# Single substitutions in a minibinder against a bacterial nucleotidyltransferase-domain protein

The target was a polymerase beta nucleotidyltransferase domain-containing protein from Bacteria, and the binder was a minibinder of 69 residues.

Target sequence: MLAERPLPSDIDRRIRALATAWAGDPDVAAIYLFGSRAGSRPGPRSDVDLAVVLSDRLDASGRWRKRLDLTADASHRLATDAVDLIVLEDAPAVLGHRVLARGILLSEREPQRRVQVAERIMRQYLDEAYLRRTLDAGLVERLREGGFAR

Starting binder sequence: MHYDPARKEVIVYAPGVSVDEARRMAREQADFVRRAFGPDAEAVVVVTDPEGREIRVYDDGRVETRPPR

Predicted starting complex, target first:
Amino acid sequence: MLAERPLPSDIDRRIRALATAWAGDPDVAAIYLFGSRAGSRPGPRSDVDLAVVLSDRLDASGRWRKRLDLTADASHRLATDAVDLIVLEDAPAVLGHRVLARGILLSEREPQRRVQVAERIMRQYLDEAYLRRTLDAGLVERLREGGFAR
Amino acid sequence: MHYDPARKEVIVYAPGVSVDEARRMAREQADFVRRAFGPDAEAVVVVTDPEGREIRVYDDGRVETRPPR
Repeated sequence: MLAERPLPSDIDRRIRALATAWAGDPDVAAIYLFGSRAGSRPGPRSDVDLAVVLSDRLDASGRWRKRLDLTADASHRLATDAVDLIVLEDAPAVLGHRVLARGILLSEREPQRRVQVAERIMRQYLDEAYLRRTLDAGLVERLREGGFAR
Repeated sequence: MHYDPARKEVIVYAPGVSVDEARRMAREQADFVRRAFGPDAEAVVVVTDPEGREIRVYDDGRVETRPPR
């Protein structure tokens, strides 16, 4: 959903300042901007879509809590509630793959951790894509062959 | 698949896929691999010929054959 009112006119500066601030946080391994603002022509009401890779010291519960804290901090720093924050470790593989393929890496504190998560996302994405293609091909073959149990 | 950080290769095993298809697959992944893993990273698709030899197909079109284990 689009923001109820235009984001601050200095939103790009605020995003860069946020990335700098979060680069000092030992829990944050990497920060991406994705969605419409990572594209060529974001609108003035477009949400700010952020993705993070978190330190492997955090378990699932810790990542959930950190996501809440970072979302609140982002709303404050960006002067808007039109913020969507995802944790790449916990996102669906299709979304994680899209962030990696089309997002902008704003900051990277732990390059090895980021690459480790990217590897897992790509593996999950390819496994899901292969399964989907296999199922679709089997369905098309049964329909085309009429095989028979039509 | 896995990423080899020493060689900077993203390796996808695709047994039963032809060398021509493997070449297409590797080229399709090249931009993603460089964006996600670094500008020096390469996509490599590994297939097997009928005699069991591994064939490595790189995103720039290089092909390397290894003897069967």

Everything reported here, structures and outcomes alike, was computed from a model's confidence in the interface; nothing was measured.

## The middle of helix 1

The first variant carried the substitution F32M in the starting design, which served as the first parent. It was predicted to impair binding severely. Phe32 sits on the binder's helix 1, and in the parent its ring lay against the target's His97, Leu100, Ala101 and Met122. With methionine there, the model no longer settled on a reliable placement, so no new contacts could be read. Methionine is also greasy but has no aromatic ring, and the loss of that flat surface probably mattered. The parent was kept.

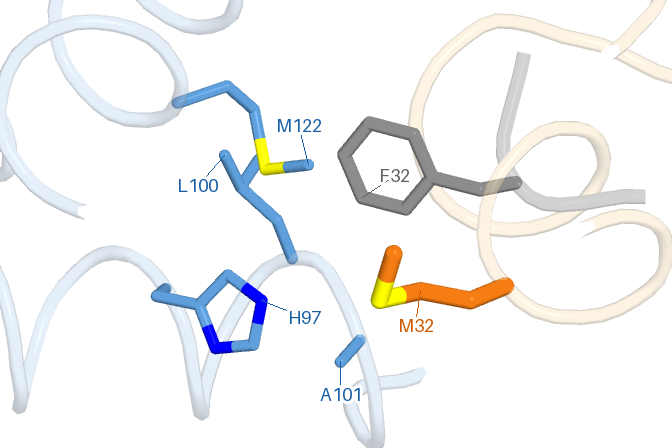
Close-up of F32M, with the old side chain gray, the new one orange and the target's His97, Leu100, Ala101 and Met122 blue. Here and below, any dashes link polar atoms that lie close in one sampled model; the description keeps to bonds found in a majority of the models.

Next came Q29D, also on helix 1. Predicted affinity fell by a large margin. In the parent, the binder's Gln29 rested against the target's Met122. No trustworthy pose was returned for the aspartate version, so its contacts are unknown. A likely reason is that aspartate places a negative charge beside a nonpolar methionine, where the neutral glutamine had been tolerated. The starting design remained the parent.

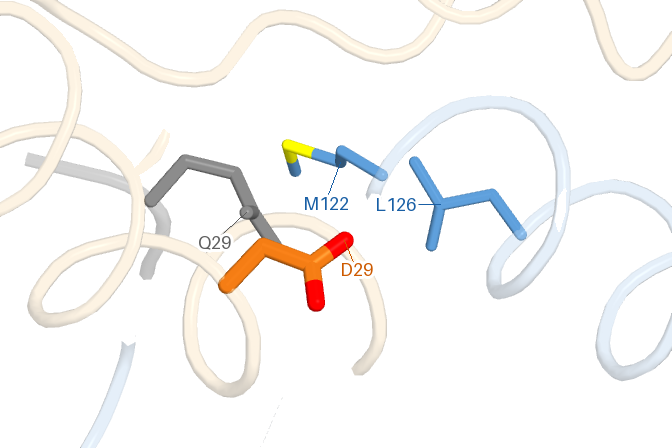
Close-up of Q29D, with the target's Met122 and Leu126.

## The N-terminal loop and Phe37

M1F changed the binder's first residue, which lies in a loop. This variant heavily underperformed the parent in silico. Met1 had touched the target's Glu119, Met122, Arg123 and Leu126, while its backbone hydrogen-bonded to Arg123. The phenylalanine variant gave no dependable complex in which to look for those contacts. Both side chains are nonpolar, so greasiness alone does not separate them; the bulkier, stiffer ring may have fitted poorly. The substitution was dropped.

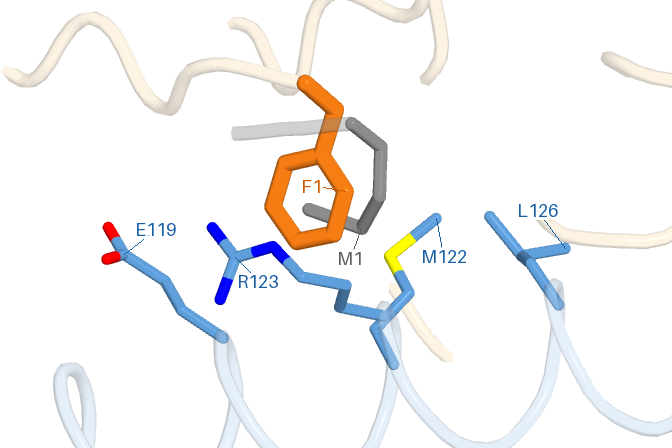
Close-up of M1F, with the target's Glu119, Met122, Arg123 and Leu126.

F37Q, further along helix 1, was likewise predicted to impair binding by a wide margin. The parent's Phe37 was in contact with the target's Val115, Ala118, Glu119 and Met122, a mostly nonpolar group. Once glutamine replaced it, the model lost confidence in how the two proteins met. The simplest inference is that a polar amide was a poor substitute for an aromatic ring against such a surface. Phe37 stayed in the parent.

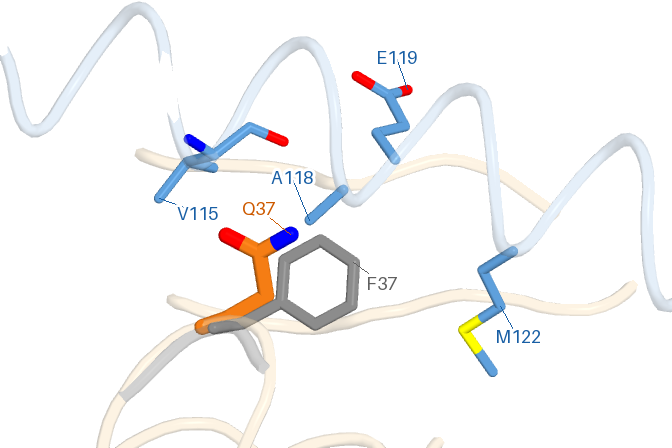
Close-up of F37Q, laid onto the earlier design's pose, with the target's Val115, Ala118, Glu119 and Met122.

## Helix 1 and the first strand

Q29H returned to helix 1 at position 29. It outperformed the parent in silico, and by a large margin. The recorded contact hardly changed: glutamine had rested on the target's Met122, and so did histidine. Histidine brings an aromatic ring, which may suit a methionine better than a flexible amide does, but one unchanged contact does not account for so large a gain. The variant became the new parent, and His29 was carried forward.

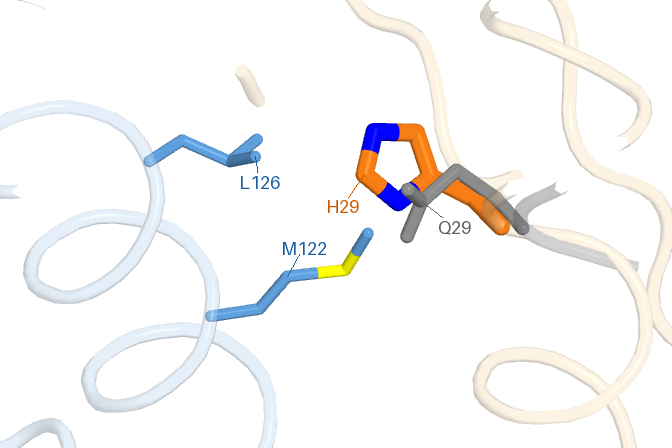
Close-up of Q29H, with the target's Met122 and Leu126.

H2R was then made in the His29 parent, on the binder's first strand. Predicted affinity stayed about level. His2 had only grazed the target's Glu119 and Arg123, and Arg2 did the same. Arginine's positive charge should be drawn to Glu119 but repelled by Arg123, so the two effects may have roughly cancelled. Elsewhere, the binder's Ala36 came into contact with the target's Leu100, without a visible benefit to the prediction. The parent kept His2.

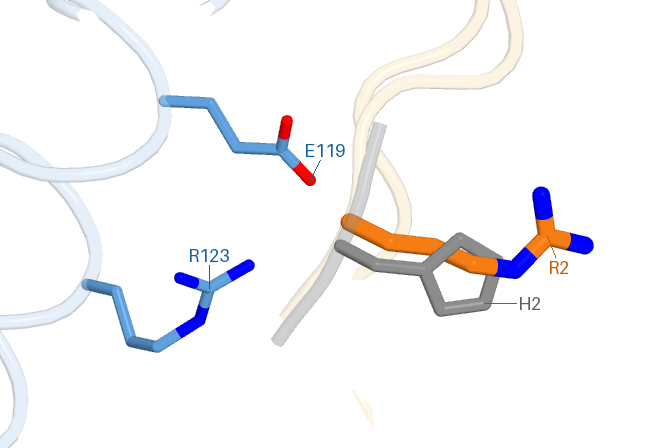
Close-up of H2R, with the target's Glu119 and Arg123.

F32M was tried again, this time with His29 in place. It was once more predicted to impair binding severely. The parent's Phe32 still touched the target's His97, Leu100, Ala101 and Met122, and the methionine version again yielded no pose worth reading. The improved neighbor at position 29 had not made the aromatic ring dispensable, which is consistent with the ring itself being important. Phe32 was retained.

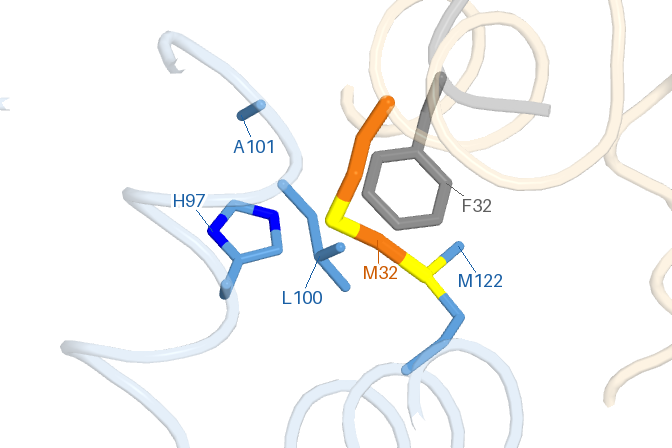
Close-up of F32M in the His29 parent, with the target's His97, Leu100, Ala101 and Met122.

## The N-terminal loop, the second strand and helix 1

M1G stripped the first residue of its side chain. The variant fell far behind the parent in predicted affinity. Met1 had been in contact with the target's Glu119, Met122, Arg123 and Leu126, and its backbone had bonded to Arg123. With glycine, the predicted arrangement became too uncertain to interpret. Glycine still has a backbone, so the missing nonpolar side chain is the likelier cause. Met1 stayed.

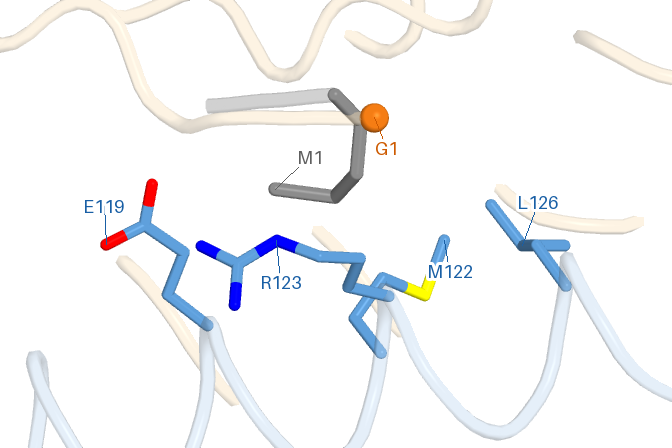
Close-up of M1G, with the target's Glu119, Met122, Arg123 and Leu126.

V12T altered the binder's second strand. It, too, was predicted to impair binding by a large margin. In this parent, Val12 made only a light contact with the target's Leu126, and no confident complex emerged with threonine. The two side chains are close in size, but threonine carries a polar hydroxyl, which is less at home beside leucine. Even so, so slight a contact does not explain the scale of the loss. Valine was kept.

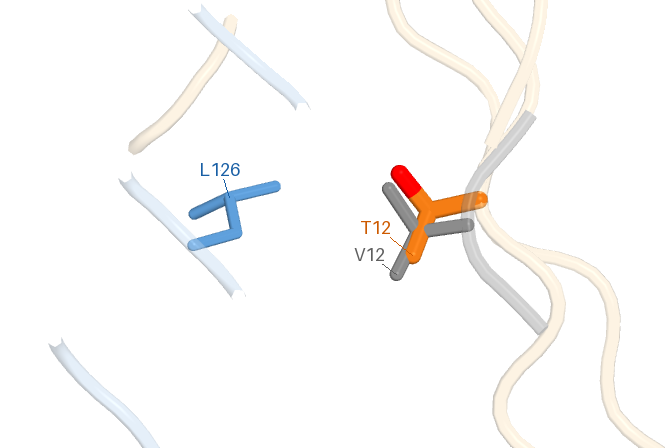
Close-up of V12T, with the target's Leu126.

F32L placed another nonpolar side chain at position 32 of helix 1. Predicted affinity dropped steeply. The parent's phenylalanine had covered the target's His97, Leu100, Ala101 and Met122; for leucine, the model offered no firm placement. Like methionine, leucine is hydrophobic but not aromatic, so greasiness alone appeared insufficient here. The parent went forward with Phe32 intact.

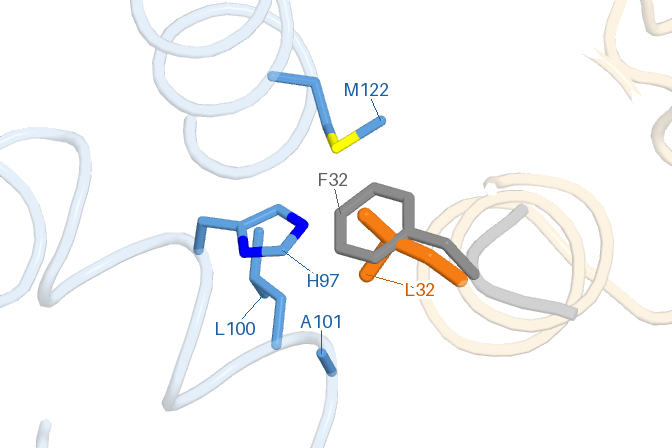
Close-up of F32L, with the target's His97, Leu100, Ala101 and Met122.

## Arg35 and Phe37 on helix 1

R35N replaced a long, charged side chain on helix 1 with a short, neutral one. The variant underperformed the parent in silico by a wide margin, although this time its contacts could be read. Arg35's side chain had hydrogen-bonded to the backbone of the target's Ala101 and Gly103 and had lain against Ala101 and Arg102. Asn35 bonded to the backbone of Leu100, Ala101 and Gly103 and touched Leu100 and Ala101, while the binder's His29 gained a contact with the target's Leu126. Only the contact with Arg102 was missing, so this list does not explain the large loss. Arg35 was kept.

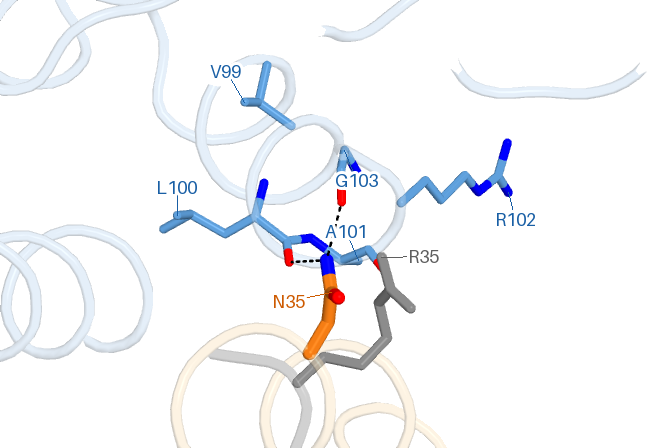
Close-up of R35N, with the target's Val99, Leu100, Ala101, Arg102 and Gly103.

F37Y added a single hydroxyl to the ring at position 37. It was nonetheless predicted to impair binding severely. The parent's Phe37 touched the target's Val115, Ala118, Glu119 and Met122, whereas tyrosine left the model without a settled pose. Tyrosine keeps the aromatic ring, so the extra polar group, or the room it needs, is the probable culprit. The parent was unchanged.

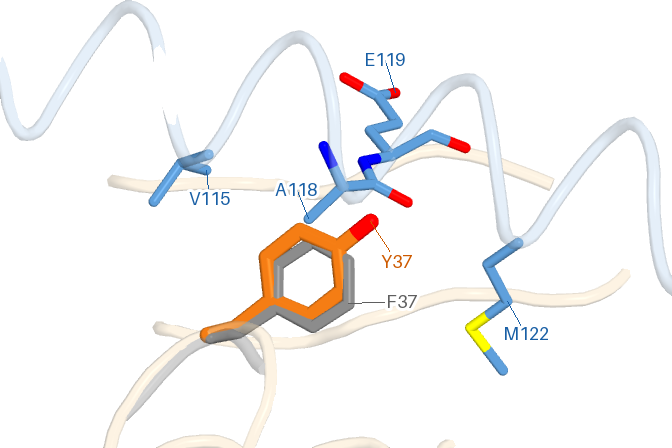
Close-up of F37Y, laid onto the earlier design's pose, with the target's Val115, Ala118, Glu119 and Met122.

R35E reversed the charge at position 35. Predicted affinity again fell far below the parent's. Arg35 had bonded through its side chain to the backbone of the target's Ala101 and Gly103 and had touched Ala101 and Arg102; with glutamate, no convincing complex was produced. Glutamate might have been expected to attract the target's Arg102, so simple charge pairing does not account for the result. What glutamate and asparagine share is the loss of arginine's length and positive charge, a tentative reason that fits both. Arg35 remained.

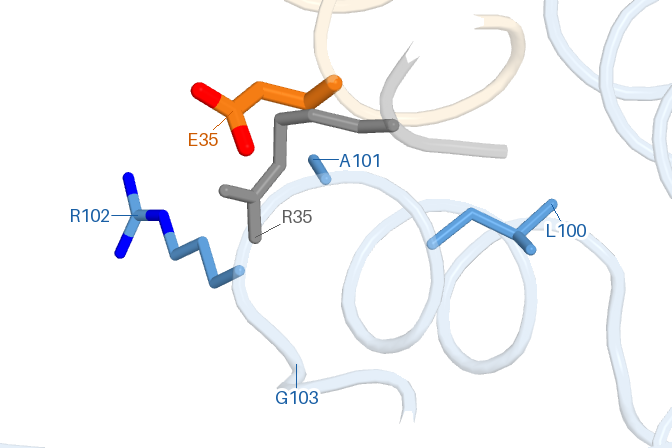
Close-up of R35E, with the target's Leu100, Ala101, Arg102 and Gly103.

## Position 36 on helix 1

A36N changed a small nonpolar residue into a polar one. It was predicted to improve binding, by a clear margin. Ala36 had contributed a backbone hydrogen bond to the target's Arg114. Asn36 kept that bond, and its side chain both touched the target's Leu100 and hydrogen-bonded to that residue's backbone. The binder's Arg35 also gained a side-chain bond to the backbone of Leu100, while Phe37 lost its contact with Met122. The added hydrogen bonding plausibly outweighed that loss. The new parent therefore carried both His29 and Asn36.

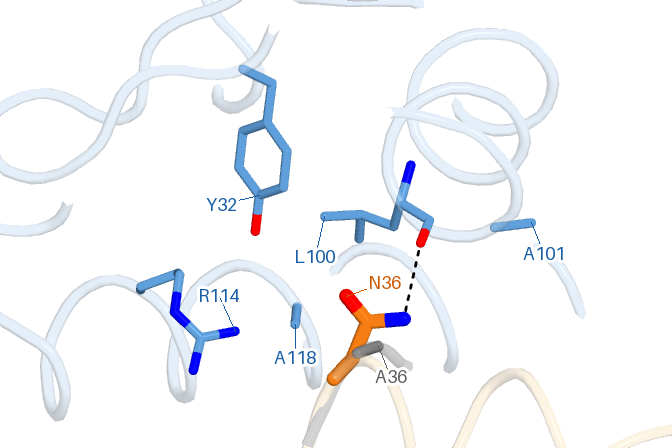
Close-up of A36N, with the target's Tyr32, Leu100, Ala101, Arg114 and Ala118.

N36F then put a large aromatic ring at the same position. The variant was predicted to bind far more weakly than the parent. Asn36 had bonded to the backbone of the target's Leu100 through its side chain and to Arg114 through its own backbone; neither bond could be traced in the phenylalanine version, whose pose was unreliable. Phenylalanine's side chain cannot form hydrogen bonds of that kind and is much bulkier, so either property may have counted against it. Asparagine was kept.

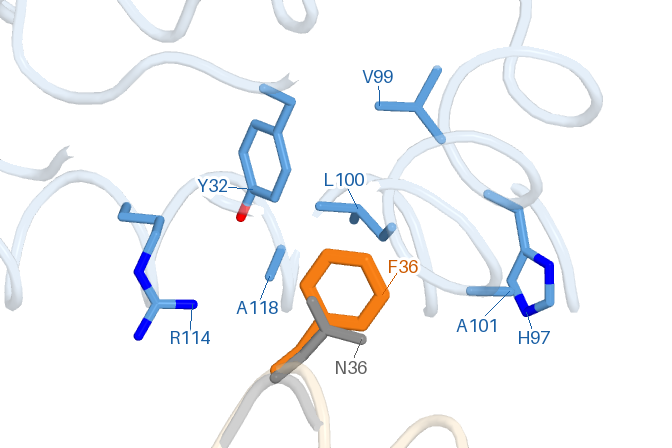
Close-up of N36F, laid onto the earlier design's pose, with the target's Tyr32, His97, Val99, Leu100, Ala101, Arg114 and Ala118.

## The first strand and early helix 1

H2R was repeated in the parent with His29 and Asn36. Predicted affinity was essentially unchanged. His2 now skimmed only the target's Glu119, and Arg2 reached Glu119 and Arg123, both lightly. As before, attraction to the glutamate and repulsion from the arginine may have offset each other. The parent kept His2.

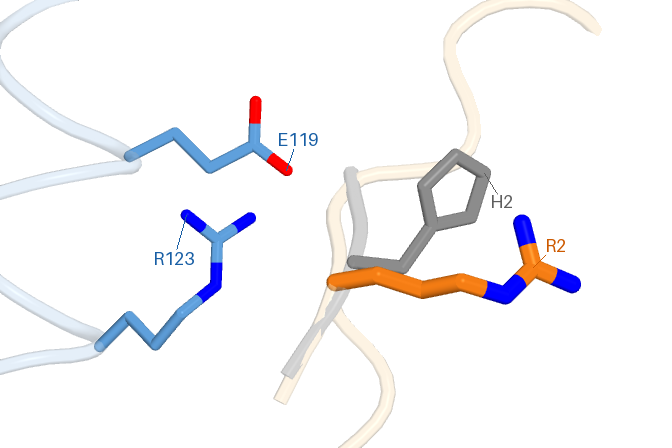
Close-up of H2R in the parent carrying His29 and Asn36, with the target's Glu119 and Arg123.

R24A removed a long, charged side chain from the early part of helix 1. The variant matched the parent in silico. Neither Arg24 nor Ala24 made a lasting contact with the target, which is probably why the change had so little effect. Arg24 was retained.

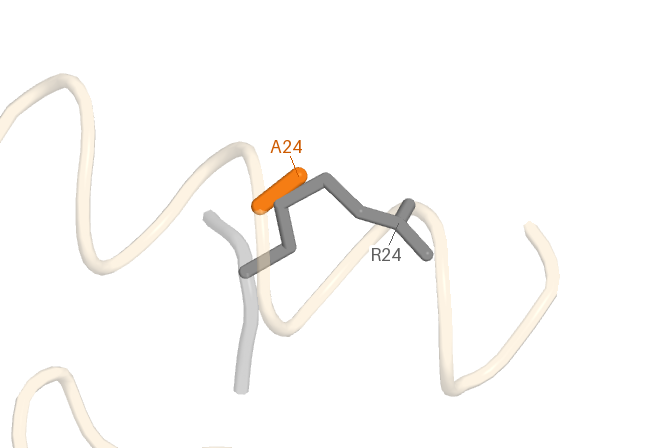
Close-up of R24A, where no target residue is close enough to be drawn.

## The final design

The best design carried two substitutions relative to the start, Q29H and A36N, and was predicted to bind far better than the starting design.

Final binder sequence: MHYDPARKEVIVYAPGVSVDEARRMAREHADFVRRNFGPDAEAVVVVTDPEGREIRVYDDGRVETRPPR

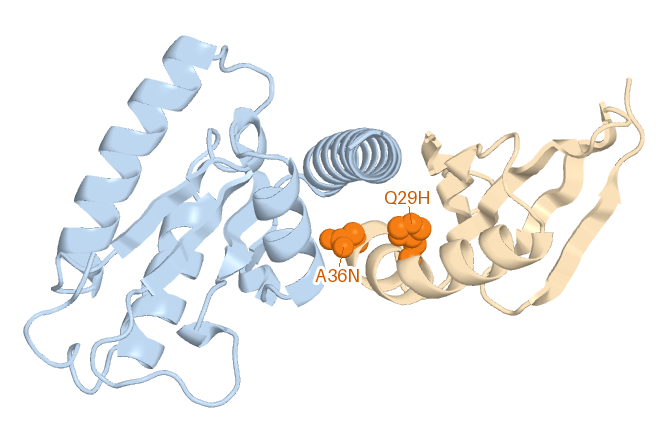
The whole final complex, with the target pale blue, the binder pale orange and the side chains that differ from the start shown as orange spheres.

## What this target wants from a binder

The predictions favor a nonpolar, aromatic core on the binder's helix 1. Position 32 calls for phenylalanine against the target's His97, Leu100, Ala101 and Met122; methionine and leucine both fared much worse. Position 37 also favors phenylalanine, near Val115 and Ala118, and even tyrosine's one hydroxyl was costly.

Beside that core, position 29 favors histidine over glutamine, while aspartate should be avoided next to Met122. Position 35 favors arginine, though the contacts only partly show why. Position 36 rewards a compact polar side chain that can bond to the backbone of Leu100; alanine was weaker in the predictions, and phenylalanine far weaker.

At the N-terminus, methionine is favored over both the bulkier phenylalanine and the bare glycine. Valine is preferred to threonine at position 12, for reasons the light contact leaves unclear. Positions 2 and 24 tolerated the changes tried, so they offer freedom but little predicted gain. Tyr3 and Val10 also touch the target but were never varied, so their importance remains untested even in silico.